The binder covers a patch of a NIPSNAP protein from Paraburkholderia where helices meet a set of strands. Aromatic and aliphatic side chains line a hydrophobic pocket there, with charged residues around its edge. The binder is a nanobody of 125 residues, numbered sequentially rather than by an antibody scheme.

Target sequence: MFYELRTYICTPGRLHAVAERFEHPVLGIFHELGIQTIGFWTTEADSKSELIYLLKWNSEAERAEKMGAFLKDPRWLEAKLSSERDGPIVESFSAKTLTPTTFSALR

Starting nanobody: QVQLVESGGGLVQTGGSLRLSCAASGRTSSLLRMGWFRQAPGKEREFVSSISWRSGRTFYANSVKGRFTISRDNAKNTVYLQMNSLKAEDTAVYYCAAIDDPFGTVGSEEDYVYWGQGTQVTVSS

The predicted pose of the binder on its target:
């Protein structure tokens, strides 16, 4: 069991578009696949807009299976194409694997 | 559709250097990250290095940190891998790969959608 922290640096002015794409269709697909979301946050500093979210995985095999299925979902592929008609809305991303400490409320 | 073509492989002696190139063509505006994997004979393919297309942020496998440097030239849609202080264990086919999806991971080959055909690097002692 581990957490995955994902950070998107959004194209300037496009944070709302990234958030909307998560609301429809991404979160619905995540729910159908059983992908466990802990939370979603935004932050803005120095004219950078970021969307940050935390996922929980029981194993790397689960992550590979479920995220692999998500990456091929036609609803996601269509939403990616349509939302990025005028160019990408995410400039870069990062992902970190996190192991909770013994004192963390999220374990 | 994105096509990736590697070049720069060859035979080099231990301690030597090579520079690999990977040229991308097609719908390259969608690319988020490009990188290198390698596969030695009888082994599974392993992550070597990657670079974020727009931010330039780099990642390296521990086995190559300090010896390999990844860089990009977005005007030429090309990524380079400068390999210094080469060792026999660096002998492998090196593959260029790319991610065009923000839900992918940096080091997991299953999330890389586009792949080149590979270029052989052989390090002789």
């Amino acid at each position: 069991m581990f957490y995955e922290l994902r950070t998107y640096i959004c194209t300037p002015g496009r944070l709302h578009a990234v958030a909307e794409r998560f609301e429809h269709p991404v979160l619905g697909i995540f729910h159908e696949l059983g992908i466990q979301t802990i939370g979603f946050w935004t932050t803005e500093a120095d004219s950078k807009s970021e969307l940050i979210y935390l996922l929980k995985w029981n194993s790397e095999a689960e992550r590979a299976e479920k995220m692999g299925a998500f990456l091929k979902d036609p609803r996601w592929l269509e939403a990616k194409l349509s939302s990025e008609r005028d160019g990408p809305i995410v400039e870069s991303f990062s992902a970190k694997t996190l192991t909770p400490t013994t004192f963390s409320a999220l374990r | 559709q994105v096509q990736l073509v590697e070049s720069g492989g060859g035979l080099v002696q231990t301690g030597g250097s090579l520079r690999l190139s990977c040229a991308a063509s097609g719908r390259t505006s969608s690319l988020l990250r490009m990188g290198w994997f390698r596969q030695a004979p009888g082994k599974e393919r392993e992550f070597v290095s990657s670079i974020s297309w727009r931010s330039g942020r780099t990642f390296y496998a521990n086995s190559v940190k300090g010896r390999f440097t990844i860089s990009r030239d977005n005007a030429k849609n090309t990524v380079y891998l400068q390999m210094n202080s080469l060792k026999a264990e660096d002998t492998a086919v090196y593959y260029c790969a790319a991610i065009d999806d923000p839900f992918g991971t940096v080091g997991s080959e299953e999330d890389y959608v586009y792949w080149g055909q590979g270029t052989q690097v052989t390090v002789s002692s």

All structures and effects on binding described here come from computation, and none from experiment. The starting design, which is the first lead, reaches the target mainly through CDR3 residues 99 to 104 and D111, with L32 of CDR1 and R54 of CDR2 alongside. Each step mutates the current lead and is compared with it.

With P102F in CDR3, the modelled complex seems far more loosely bound. The proline packs against target Y8, W76 and V90, and its backbone hydrogen-bonds to R6 and Y8. The variant has no reliable pose, perhaps because phenylalanine adds bulk and releases a backbone that proline holds in shape.

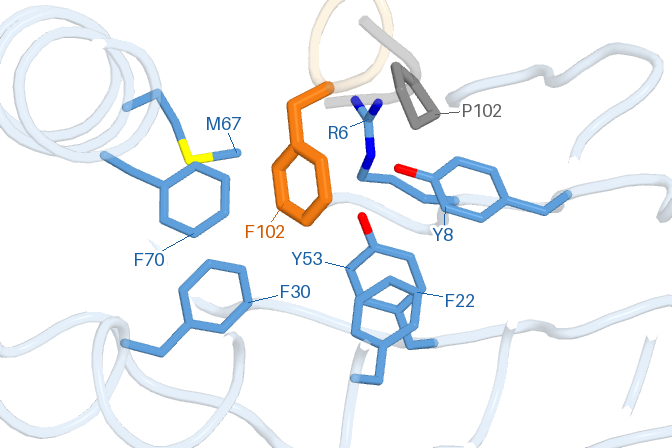
P102F near target R6, Y8 and F22, with the old side chain gray, the new one orange and target residues blue, as in all close-ups. Throughout, dashed lines are the polar contacts of just the one model drawn; the discussion ignores those that don't recur across predictions.

Against the current lead, F103Y likely loses heavily on predicted binding. This CDR3 phenylalanine fills the pocket formed by target F22, V26, F30, Y53, M67, F70 and W76. The tyrosine variant cannot be placed with confidence, suggesting that the pocket poorly accommodates even an added hydroxyl.

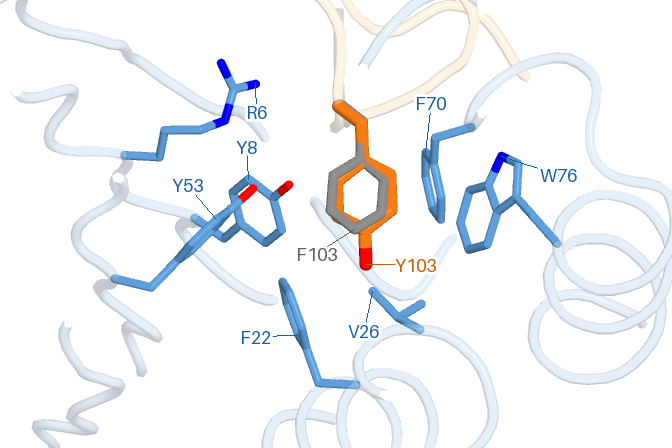
F103Y among target F22, V26, Y53 and F70.

For D101N with P102Y, the predicted change in binding is a large decrease. Binder D101 lies against target L71 and W76 and hydrogen-bonds to the latter. Its charge and the neighboring proline ring disappear together, and the resulting pose is too uncertain to apportion the loss.

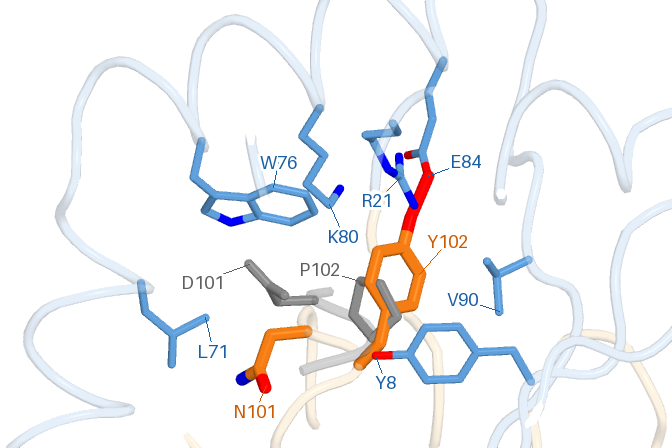
D101N and P102Y near target Y8, L71 and W76.

With P102T and F103I, the complex is predicted to be much looser, and no dependable pose emerges. Both new side chains branch close to the backbone, and they may reproduce neither the proline's turn nor the phenyl ring's reach into the pocket.

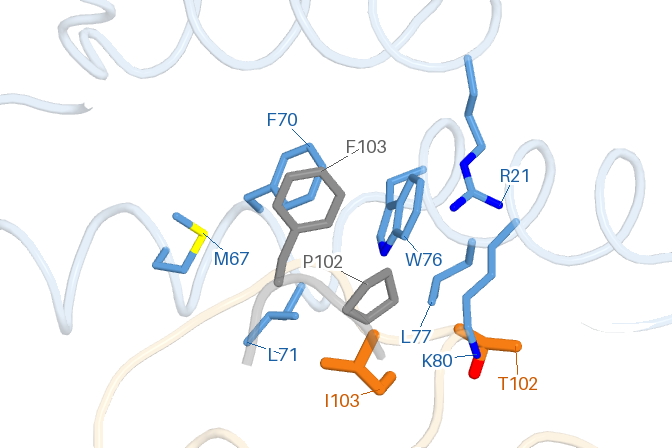
P102T and F103I laid onto the earlier design's pose, near target M67, F70 and W76.

R54Y with D100N likely loses to the current lead in computed binding. Binder R54 rests on target E91, while D100 forms a salt bridge and a backbone hydrogen bond with target K80. Each mutation removes a charge facing its opposite, a plausible cost, although the variant's placement is unresolved.

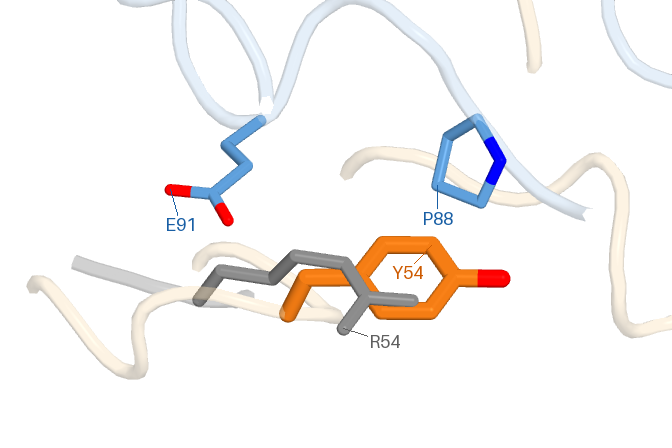
R54Y beside target P88 and E91.

The expected effect of G104N with T105P, both in CDR3, is a decrease in binding. Position 104 keeps its backbone hydrogen bond to target R6, and the proline, like the threonine, only grazes the target. Binder R54 gains packing on target P88, and binder P102 and V106 on target F93. However, P102 leaves target W76 and binder D111 loses its salt bridge to target R63, losses that may outweigh the gains.

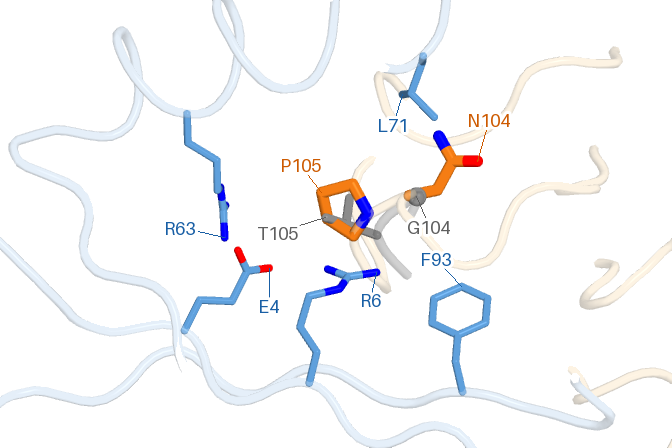
G104N and T105P near target R6, R63 and F93.

With P102V and G104V, the modelled complex seems far less tightly bound and has no settled geometry. Both original residues hydrogen-bond to target R6 through the backbone, and valines may disfavor the loop shape that permits this.

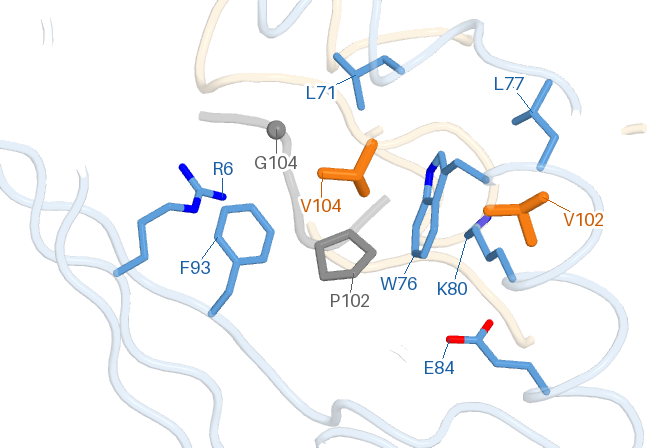
P102V and G104V laid onto the earlier design's pose, near target R6, W76 and F93.

Against the current lead, S55A with T105D likely wins on predicted binding. CDR2 position 55 merely brushes target S92 before and after. At 105, the threonine's marginal contacts give way to packing and a salt bridge with target R63, despite the like charge of target E60 nearby, and binder V106 now packs on target F93. The new charge pair is the most evident explanation, though neither mutation is tested alone. Both are carried forward.

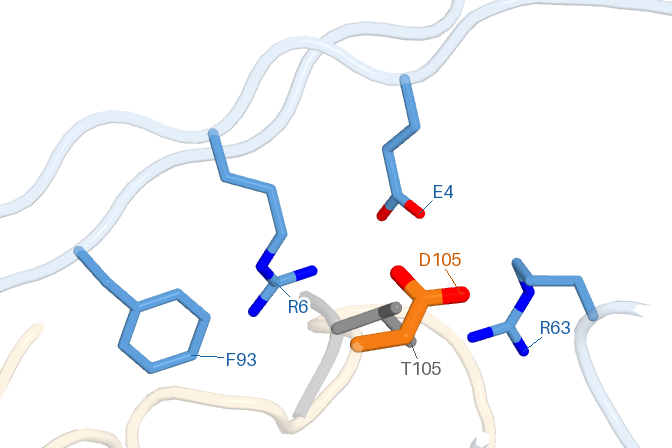
T105D near target R6, R63 and F93.

For F103E with D111N, the computed change is a steep fall in binding. Binder D111, which in this lead packs on target L71, loses its charge, while position 103 acquires one. No trustworthy pose results, but burying a carboxylate in the hydrophobic pocket would probably be costly.

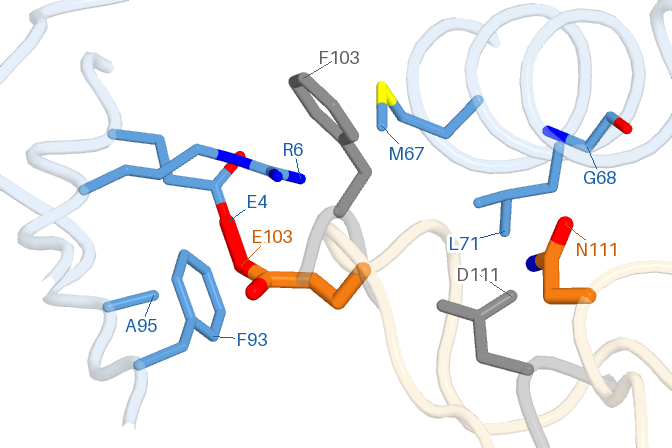
F103E and D111N near target R6, M67 and L71.

With F103Y, now made in the lead carrying D105, the predicted complex again seems far looser and its pose uncertain. The added salt bridge apparently cannot compensate for disturbing the pocket.

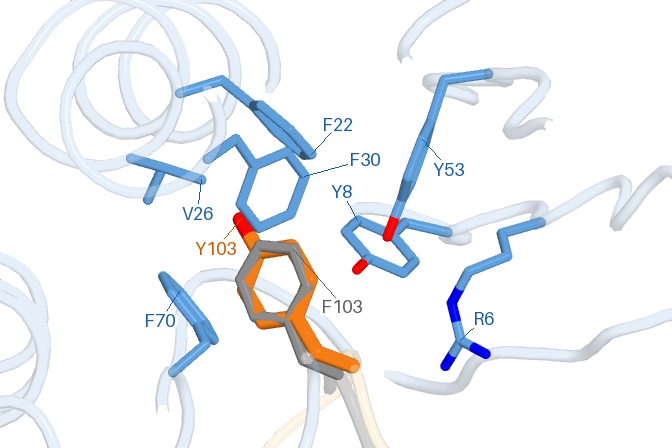
F103Y among target F22, V26, F30 and F70.

D100E with P102D likely loses to the current lead by a wide margin in modelled binding. Glutamate keeps the charge facing target K80 but lengthens its reach, while aspartate puts a charge where proline meets target Y8, W76 and V90. The latter seems the harsher change, though no firm pose is available to confirm it.

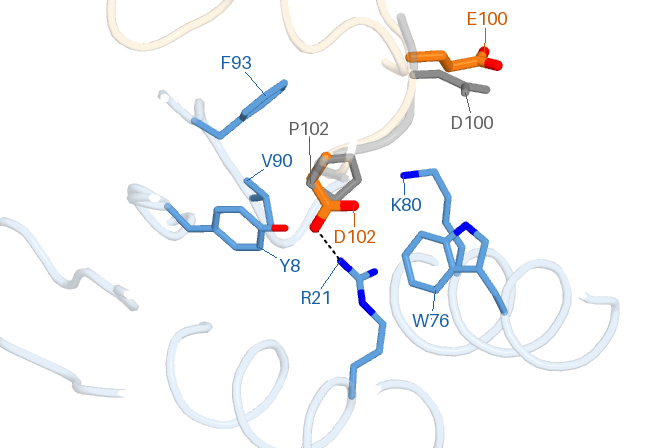
D100E and P102D near target Y8, W76 and K80.

The predicted result of L32F with F103L is a large decrease in binding, with no credible placement. Binder L32 packs on target F93, where a ring might crowd the contact. Leucine at 103 stays hydrophobic but is smaller than phenylalanine and may underfill the pocket.

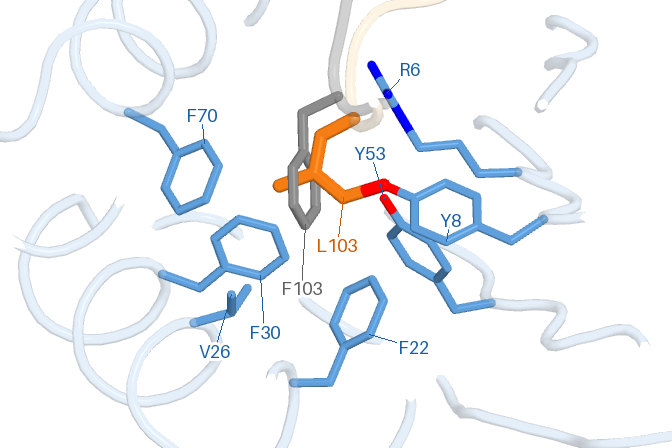
F103L among target F22, F30, Y53 and F70.

With M34V in CDR1, the modelled complex seems more tightly bound. Neither residue makes a lasting contact with the target, so the contacts do not explain the gain. This position usually faces the nanobody's core and could influence how the loops sit. The mutation joins the lead.

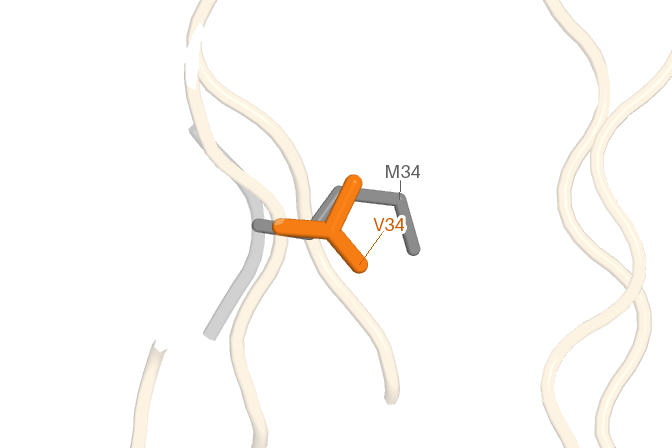
M34V, with no target residue close enough to be drawn.

Against the current lead, S108M likely ties on predicted binding. The CDR3 serine has no persistent target contact, and the longer methionine only skims target E60 and A64, apparently burying too little surface to matter. The serine stays.

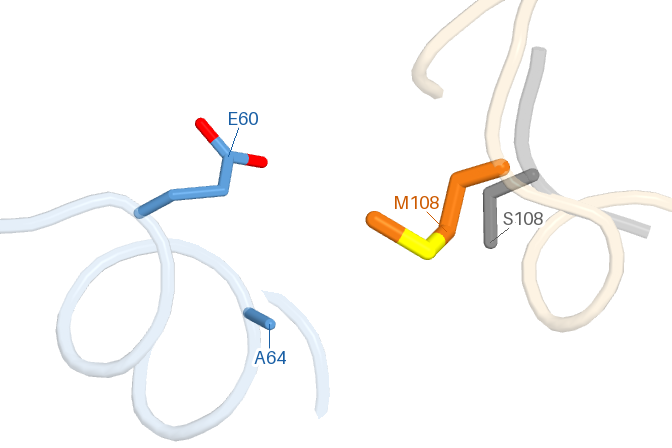
S108M beside target E60 and A64.

For F103P with D105S, the expected change is a severe drop in binding. The pair removes both the ring that fills the pocket and the charge that pairs with target R63. Either could contribute, and the variant finds no convincing pose.

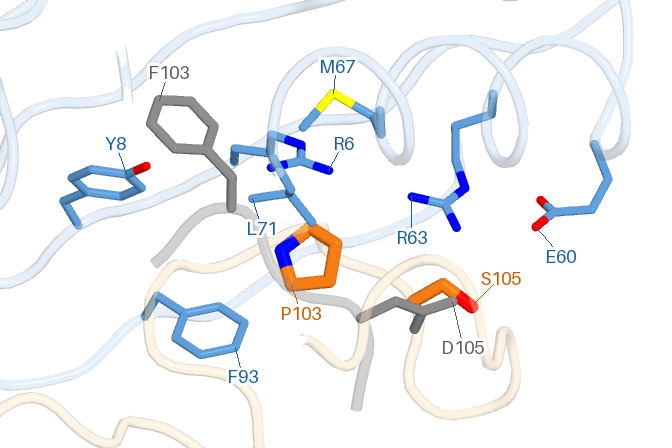
F103P and D105S near target R6, R63 and M67.

With F103M and G104D, the computed complex seems much more loosely bound, its arrangement undetermined. Flexible methionine may be a poor substitute for a flat ring among the target's aromatics, and aspartate may restrict the backbone where glycine bonds to target R6.

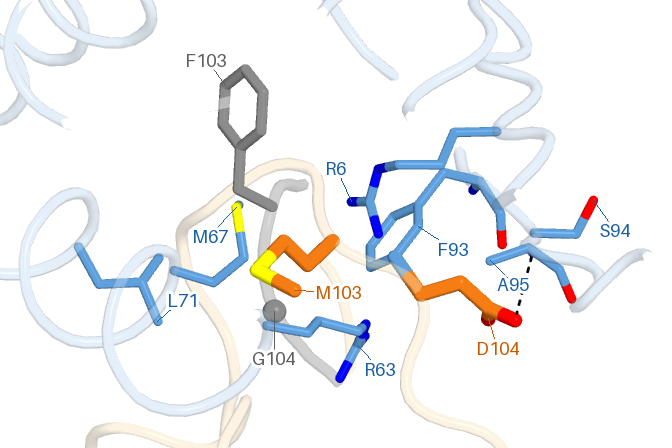
F103M and G104D near target R6, R63 and M67.

Against the current lead, R33V with A55G likely wins by a large margin in predicted binding. CDR1 R33 has no stable target contact, whereas valine packs on target F93. Glycine gives up the alanine's faint touch on target S92, and binder R57 in CDR2 gains packing on target S94. A compact hydrophobe suits the aromatic ring, and glycine may let CDR2 settle closer, but their contributions cannot be separated. Both are kept.

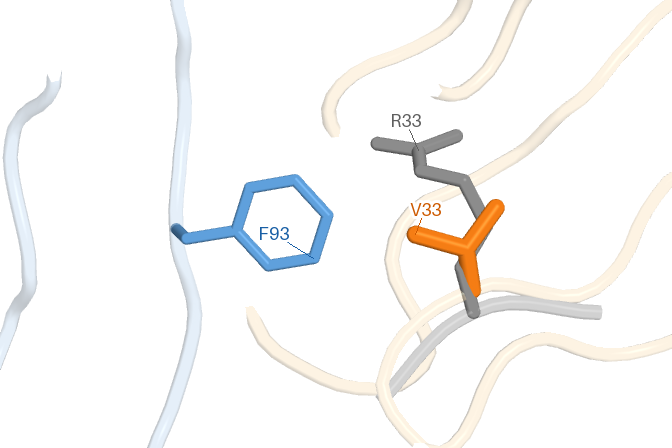
R33V beside target F93.

For R54F with D111F, the predicted change in binding is a large decrease. Phenylalanine at 54 still packs on target E91 but loses the arginine's hydrogen bond to that residue's backbone. At 111, a light touch on target L71 becomes packing, while binder R57 gains a hydrogen bond to target S94 and binder I99 packs on target F93. These additions do not rescue the variant, perhaps because of the lost bond or the cost of leaving hydrophobic rings partly exposed.

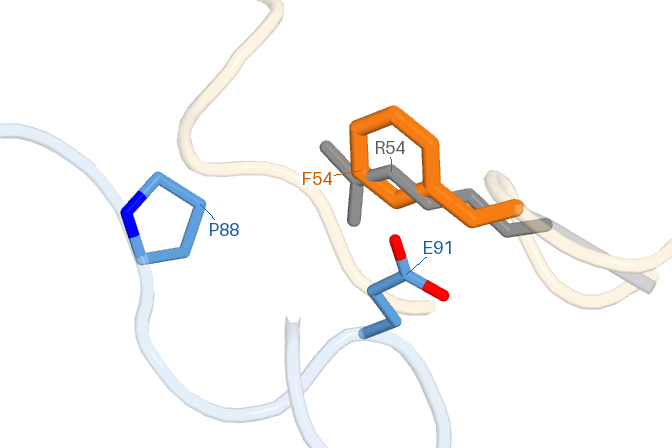
R54F beside target P88 and E91.

The best design overall carries R33V, M34V, S55G (by way of alanine) and T105D. It is predicted to bind far better than the start, and its interface is modelled with confidence.

Final nanobody: QVQLVESGGGLVQTGGSLRLSCAASGRTSSLLVVGWFRQAPGKEREFVSSISWRGGRTFYANSVKGRFTISRDNAKNTVYLQMNSLKAEDTAVYYCAAIDDPFGDVGSEEDYVYWGQGTQVTVSS

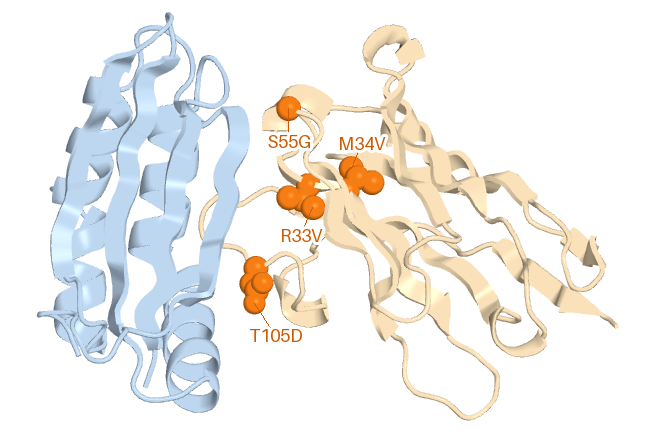
The whole final complex, with the target pale blue, the binder pale orange and side chains that differ from the start as orange spheres.

The predictions favor a binder that keeps phenylalanine at 103 in the target's hydrophobic pocket, flanked by proline at 102 and glycine at 104, whose backbones bond to target R6 and, for the proline, Y8. Around this core they favor acidic side chains: binder D100 by target K80, D101 on target W76 and D105 against target R63. Target F93 is best served by the aliphatic binder residues L32, V33 and V106, while binder R54 and R57 hydrogen-bond to the backbone of target E91 and F93. The preferred design also has valine at 34 and glycine at 55, both without steady target contact.

The predictions argue against replacing binder residues 102 to 104. Every such variant fares worse, although only P102F and F103Y are tested singly. They also discourage exchanging the binder's charged edge residues for aromatic or neutral ones, on the evidence of paired mutations alone.